Researcher: The target is the DUF6916 domain-containing protein from Skermanella stibiiresistens.

Target sequence: MGVMMICEVVEIDYFQKQIGNIFMAQIGMEQVELRLIRIKEEVRGPRSTRTPFTLTFANPRDDERLERGRYDLVSEEGRKFQEVNLAPQAVRGQIQTYVAFFR

Starting nanobody, numbered sequentially along the chain: QVQLVESGGGLVQAGGSLRLSCAASRRIISGYNMAWFRQAPGKEREFVAKITPFKGTTTYGDSVKGRFTISRDNAEYLVYLQMDSLKPEDTAVYYCAAASVFYSTITTETPAYWGQGTQVTVSS

Modeller: All structures and binding effects here are computed, not measured.

Researcher: The first design is Y103F, in the binder's CDR3, where the tyrosine only grazes target Q26 and G28. What's the binding outcome?

Modeller: A predicted improvement, making it the current lead. The phenylalanine rests against target M29, whose greasy side chain probably suits a ring without a hydroxyl.

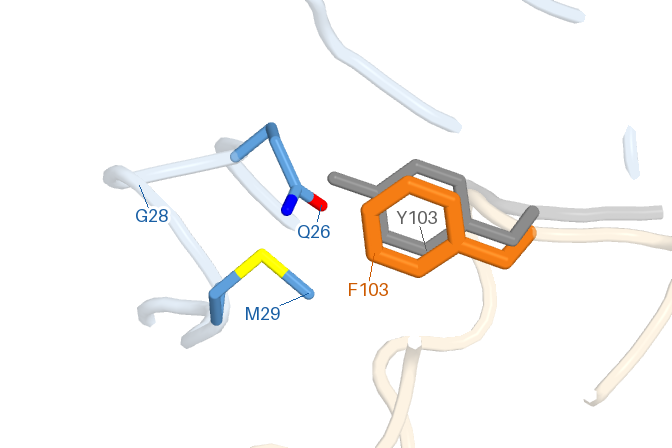
Y103F near target Q26, G28 and M29, with the old side chain gray, the new one orange and target residues blue. Throughout, dashed lines are the polar contacts of just the one model drawn; the text goes by what most predictions agree on, which may be fewer bonds.

Researcher: Next, S100H with A112T, both in CDR3. The serine hydrogen-bonds to target Q31, and the alanine lies against target M29 and E30. Is affinity lost or gained?

Modeller: The prediction is a heavy loss, with no reliable binding pose. Both replacements are bulkier, so crowding is plausible, but either could be responsible.

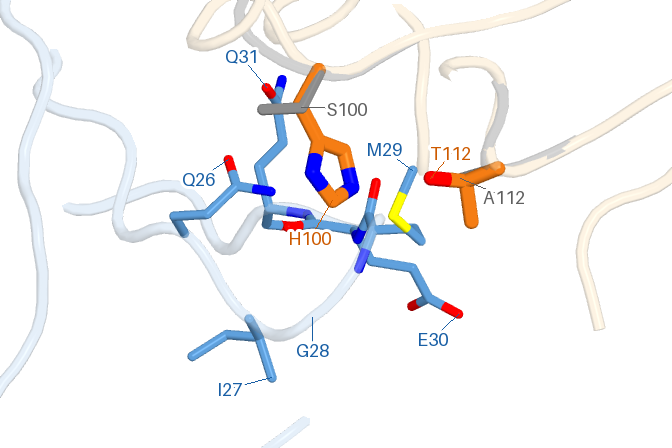
S100H and A112T overlaid on the lead's pose, near target Q26, M29, E30 and Q31.

Researcher: Binder F102, also in CDR3, contacts target Q26, D72 and V74. Is F102W a stronger binder, a weaker one or unchanged?

Modeller: Much weaker, as predicted, and it finds no convincing placement. Tryptophan's double ring may be too large for this spot.

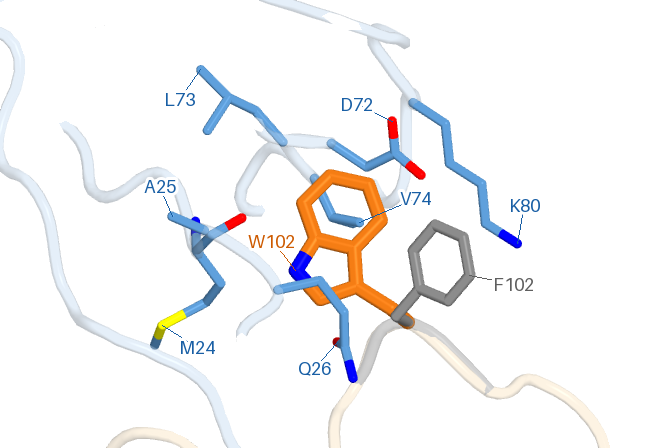
F102W overlaid on the lead's pose, near target Q26, D72, V74 and K80.

Researcher: In CDR3, E109 skims target M29, while Y113 leans on target E30 and hydrogen-bonds to it. Is E109F with Y113R bad news for binding?

Modeller: Yes, very bad news in the prediction, leaving no dependable pose. Arginine could in principle pair with the glutamate, but nothing supports that here, and the two substitutions can't be separated.

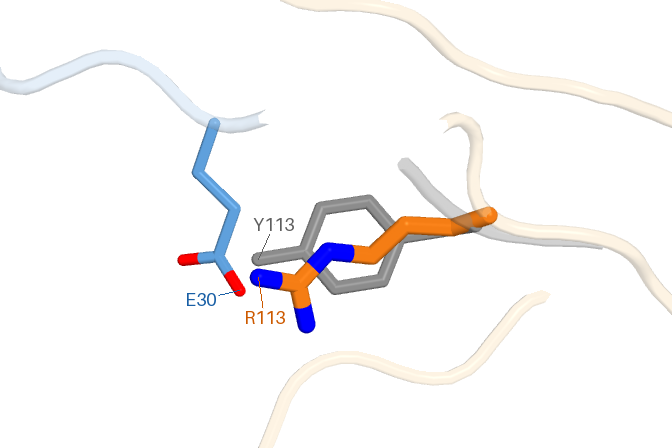
Y113R overlaid on the lead's pose, beside target E30.

Researcher: Y32, in CDR1, lies against target Q31 and hydrogen-bonds to its backbone. Binder S100 bonds to that glutamine too. Does Y32K with S100T make a better binder?

Modeller: No, a far worse one is predicted, with its position unresolved. Changing two partners of Q31 together leaves the cause unclear.

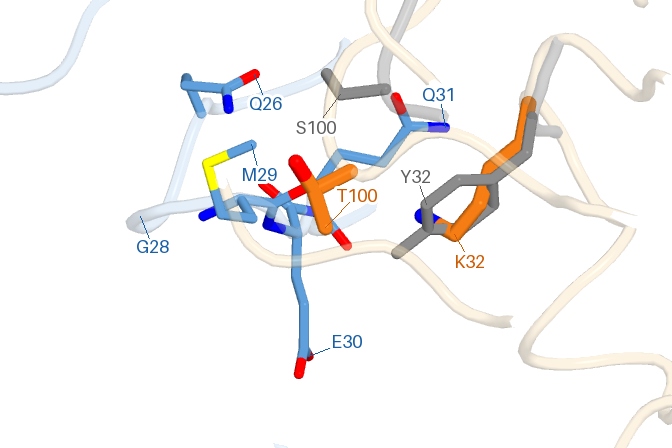
Y32K and S100T overlaid on the lead's pose, around target E30 and Q31.

Researcher: S104, in CDR3, has no consistent contact with the target. What comes of S104D?

Modeller: A predicted improvement, so it joins Y103F in the current lead. The aspartate forms a salt bridge with target K80, and that added charge pair likely explains the gain.

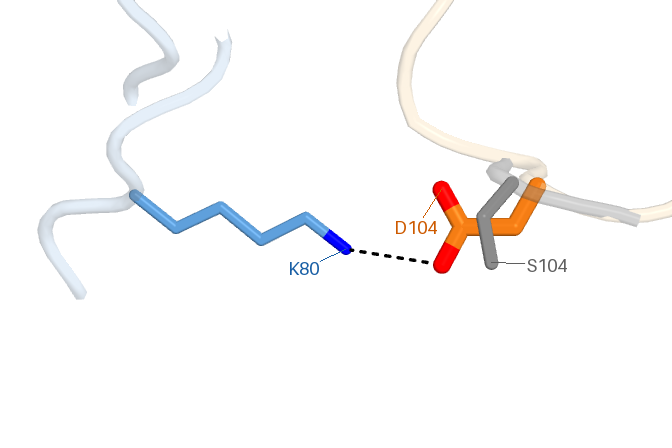
S104D beside target K80.

Researcher: Binder F102 now touches target M24, A25, Q26, D72, L73 and V74. Does F102V lose or gain affinity?

Modeller: It is predicted to lose affinity. Valine keeps Q26 and V74, and a backbone hydrogen bond to target K80 appears. Binder R27 and V101 pick up packing on target R61 and V74, respectively. Still, valine probably covers too little of the surface the ring occupied.

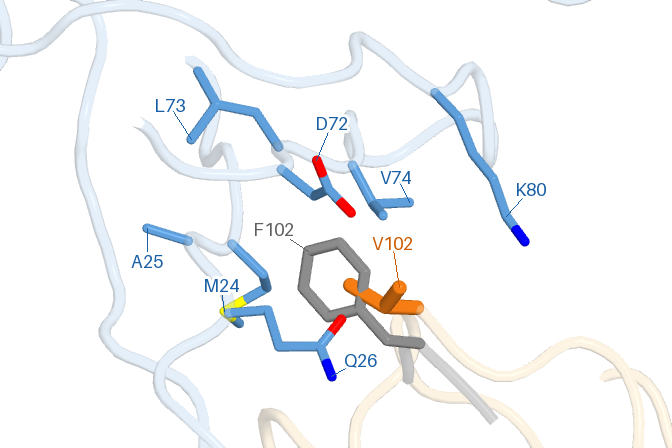
F102V among target M24, Q26, D72, V74 and K80.

Researcher: Y32R alone replaces the binder tyrosine that packs against target Q31 and bonds to its backbone. Stronger, weaker or no change?

Modeller: Much weaker by prediction, with no trustworthy pose. Even with target E30 nearby, a flexible cation seems a poor substitute for a rigid ring and its hydroxyl.

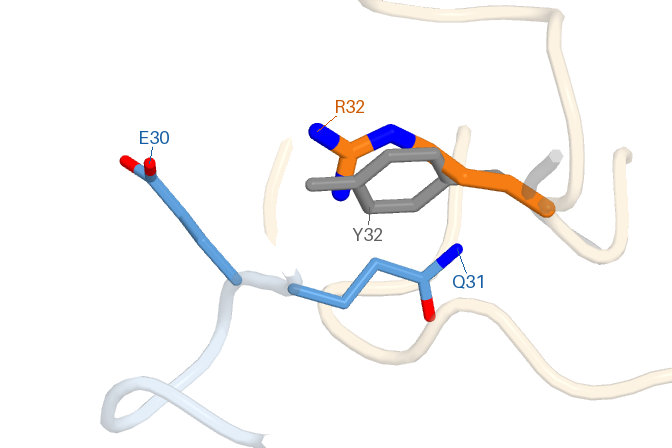
Y32R overlaid on the lead's pose, near target E30 and Q31.

Researcher: F102S with P111L changes the binder ring spanning the target's M24 and V74 patch, plus a CDR3 proline that brushes target M29. Is that bad news?

Modeller: Yes, predicted binding falls sharply and the pose is uncertain. Serine offers little nonpolar surface, though removing proline could also loosen the loop.

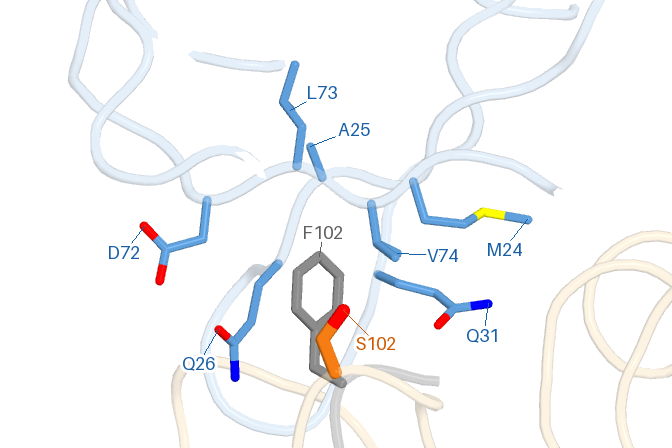
F102S overlaid on the lead's pose, near target M24, Q26, D72 and V74.

Researcher: Take F102Y, on that same patch, with A112S, where the alanine meets target M29 and E30. Does the pair improve the binder?

Modeller: No, it is predicted to be worse. The tyrosine contacts target Q26, D72, V74 and K80, hydrogen-bonding to D72 and, through the backbone, to K80. The serine bonds to M29's backbone. Binder Y32 and S100 gain hydrogen bonds too, but binder R27 loses its salt bridge with target E64. The new bonds may not repay the cost of shedding water, though neither substitution can be singled out.

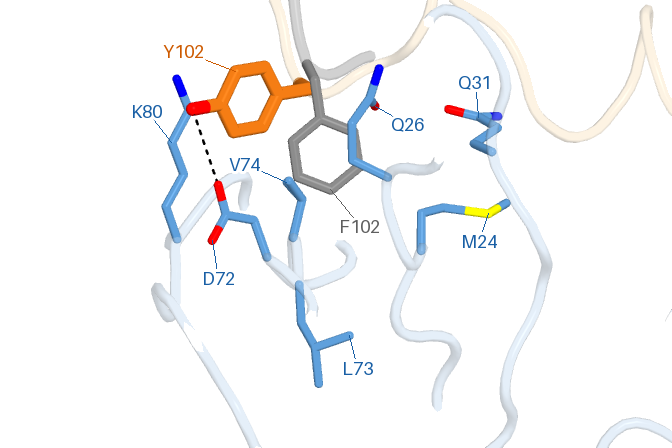
F102Y among target Q26, D72, V74 and K80.

Researcher: What is the outcome of Y113G, at the binder tyrosine that packs and hydrogen-bonds with target E30?

Modeller: A predicted reduction. Glycine makes no lasting target contact, suggesting that the tyrosine's hold on E30 contributes, although extra loop flexibility could also matter.

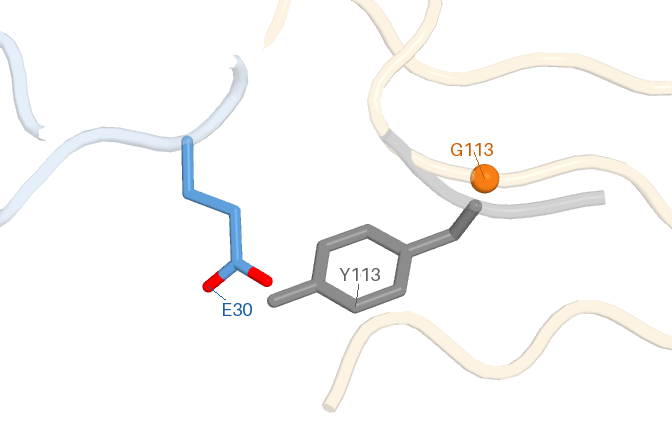
Y113G beside target E30.

Researcher: With Y32T, threonine replaces the binder ring that lies on target Q31 and bonds to its backbone. Loss or gain?

Modeller: A large predicted loss, without a settled pose. Threonine has a hydroxyl, but is probably too short to put it where tyrosine does.

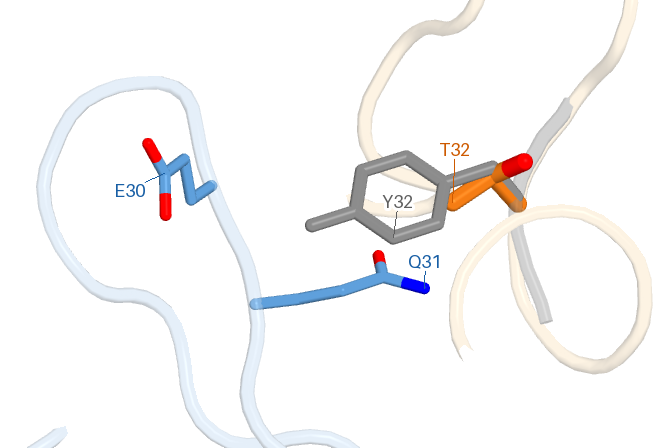
Y32T overlaid on the lead's pose, near target E30 and Q31.

Researcher: F54, in CDR2, sits against target I22, M24 and E76. Which bin for F54I: stronger, weaker or unchanged?

Modeller: Far weaker in the prediction. Isoleucine retains I22 and E76 but misses M24. Binder F102 also loses target M24 and A25, despite new hydrogen bonds from binder residues 100 and 102. Being hydrophobic seems insufficient here, and the broad ring may be needed to reach the methionine.

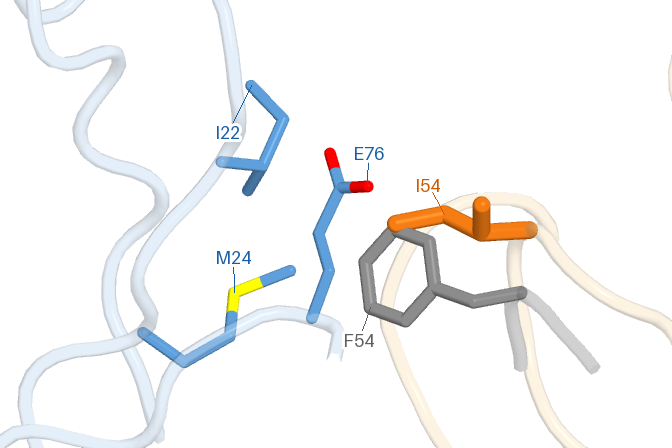
F54I beside target I22, M24 and E76.

Researcher: Binder S100 hydrogen-bonds to target Q31. Is S100D bad news?

Modeller: Yes, it is computed to bind far worse, with no credible pose. Aspartate adds bulk and a negative charge near target E30, and either might be unwelcome.

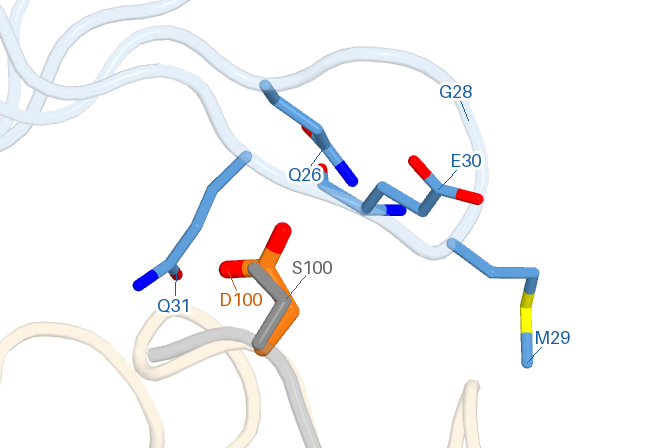
S100D overlaid on the lead's pose, near target Q26, E30 and Q31.

Researcher: In CDR1, G31 makes a backbone hydrogen bond to target Q31, alongside Y32's bond and packing. Does G31N with Y32W make a better binder?

Modeller: No, a much worse one is expected, and its placement is unreliable. Enlarging both residues may disrupt the close approach to the target's strand, but their shares are unknown.

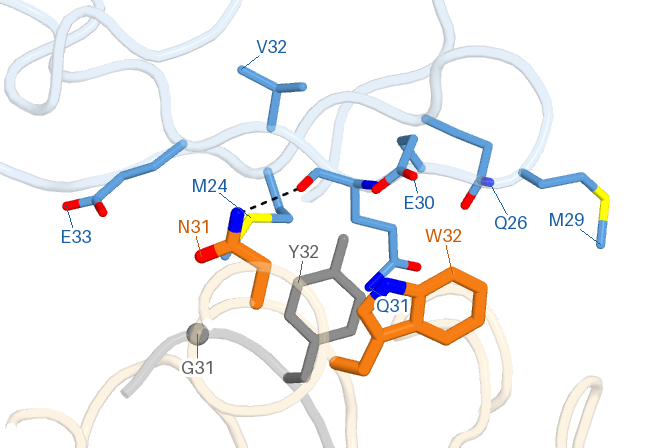
G31N and Y32W near target E30, Q31, V32 and E33.

Researcher: R27, in CDR1, packs and forms a salt bridge with target E64, and binder A112 touches target M29 and E30. What follows from R27L with A112R?

Modeller: A steep predicted reduction, with no firm pose. Leucine cannot make that charge pair, and arginine may not fit the alanine's space. Either could explain it.

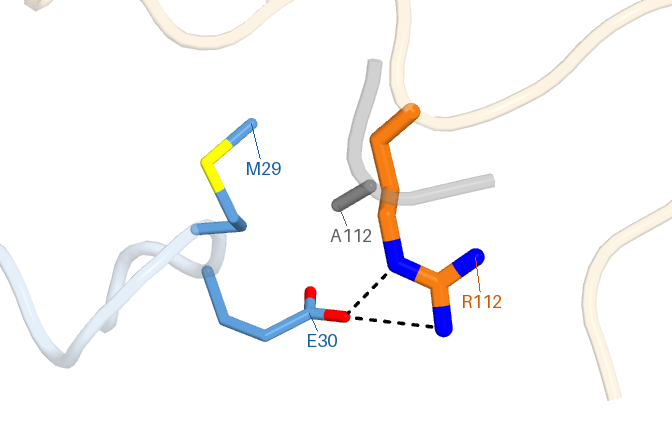
A112R near target M29 and E30.

Researcher: Y32F removes just the hydroxyl from the binder tyrosine that packs on target Q31 and bonds to its backbone. Does affinity fall or rise?

Modeller: Predicted affinity falls a long way. The ring still meets Q31, but the hydrogen bond is gone. Binder R27 gains contacts with target E30 and R61, and binder S100 with target Q26, while binder F102 loses target A25. Alongside the arginine and threonine results, this suggests the position needs a hydroxyl held at tyrosine's reach.

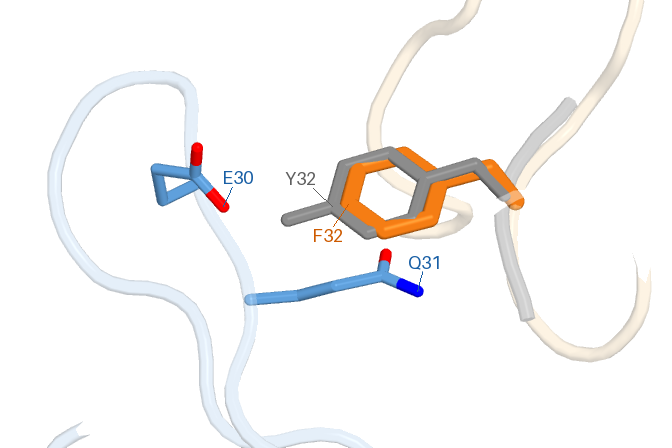
Y32F beside target E30 and Q31.

Researcher: In the current lead, CDR1's R26 forms a salt bridge with target E33, and binder S100 hydrogen-bonds to target Q31. Is R26A with S100A stronger, weaker or unchanged?

Modeller: A stronger binder by prediction, and it becomes the current lead. Binder A26 only brushes target R61, while A100 nestles against Q31. Binder R27 now packs against R61, binder S30 hydrogen-bonds to it, and binder V101 gains target V74. Meanwhile binder F102 gives up target M24, A25 and L73.

Removing the arginine may ease repulsion from R61, which it lies near in the starting design. Position 100 may need smallness more than a hydrogen bond, since every design with a larger residue there fares badly. Neither substitution appears alone, so the credit stays with the pair.

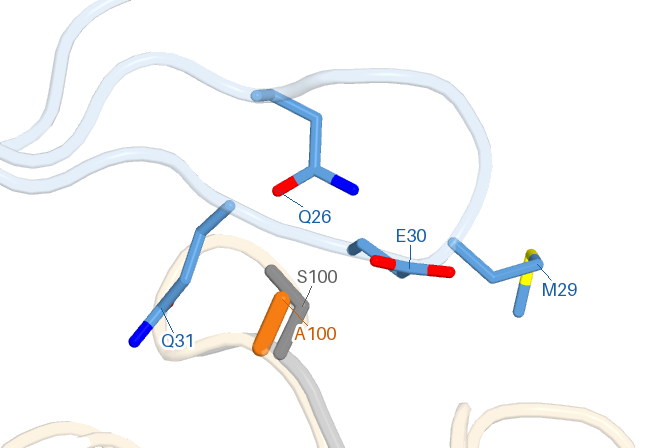
S100A near target Q26, M29, E30 and Q31.

Researcher: V101, in CDR3, contacts target M24 and V74 and makes a backbone hydrogen bond to target Q31. Is V101I bad news?

Modeller: No, neither good nor bad in the prediction, so the current lead keeps valine. Isoleucine makes the same contacts, and its extra carbon apparently adds little.

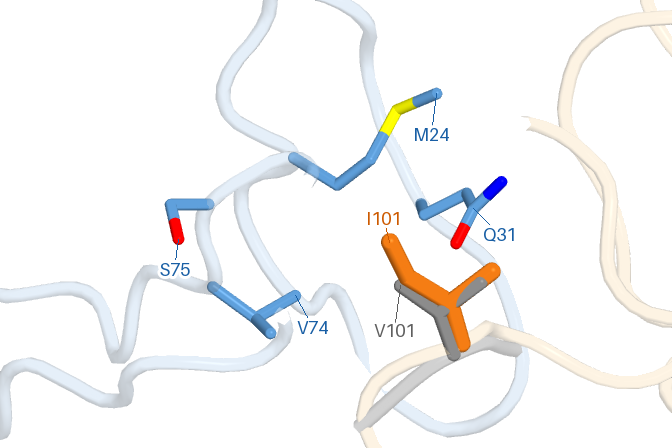
V101I among target M24, Q31 and V74.

Researcher: Which design is best overall?

Modeller: The one carrying R26A, S100A, Y103F and S104D. It is predicted to bind far better than the start, with a confidently modelled interface.

Its sequence: QVQLVESGGGLVQAGGSLRLSCAASARIISGYNMAWFRQAPGKEREFVAKITPFKGTTTYGDSVKGRFTISRDNAEYLVYLQMDSLKPEDTAVYYCAAAAVFFDTITTETPAYWGQGTQVTVSS

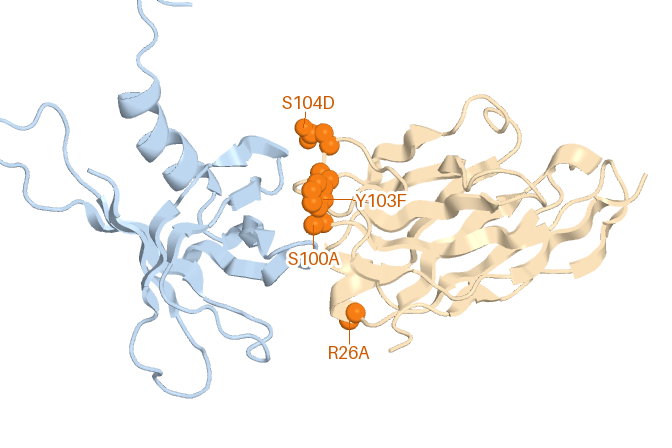
The whole final complex, with the target pale blue, the binder pale orange and side chains differing from the start as orange spheres.

Researcher: What does this target want from a binder?

Modeller: The predictions favor nonpolar cover for the target's strand residues I22, M24 and V74: phenylalanine at binder positions 54 and 102, and valine or isoleucine at 101. Around target Q31, they favor tyrosine at binder 32, backbone hydrogen bonds from binder G31 and V101, and a small residue at 100.

Nearby, they favor binder F103 against target M29, D104 paired with target K80, and Y113 on target E30. The alanines at binder 26 and 112 have less direct support, because those positions change only in pairs.

They argue against replacing Y32, shrinking F54, making F102 larger or smaller, stripping away Y113's side chain, or putting aspartate at 100. Extra hydrogen bonds do not by themselves bring better predicted binding.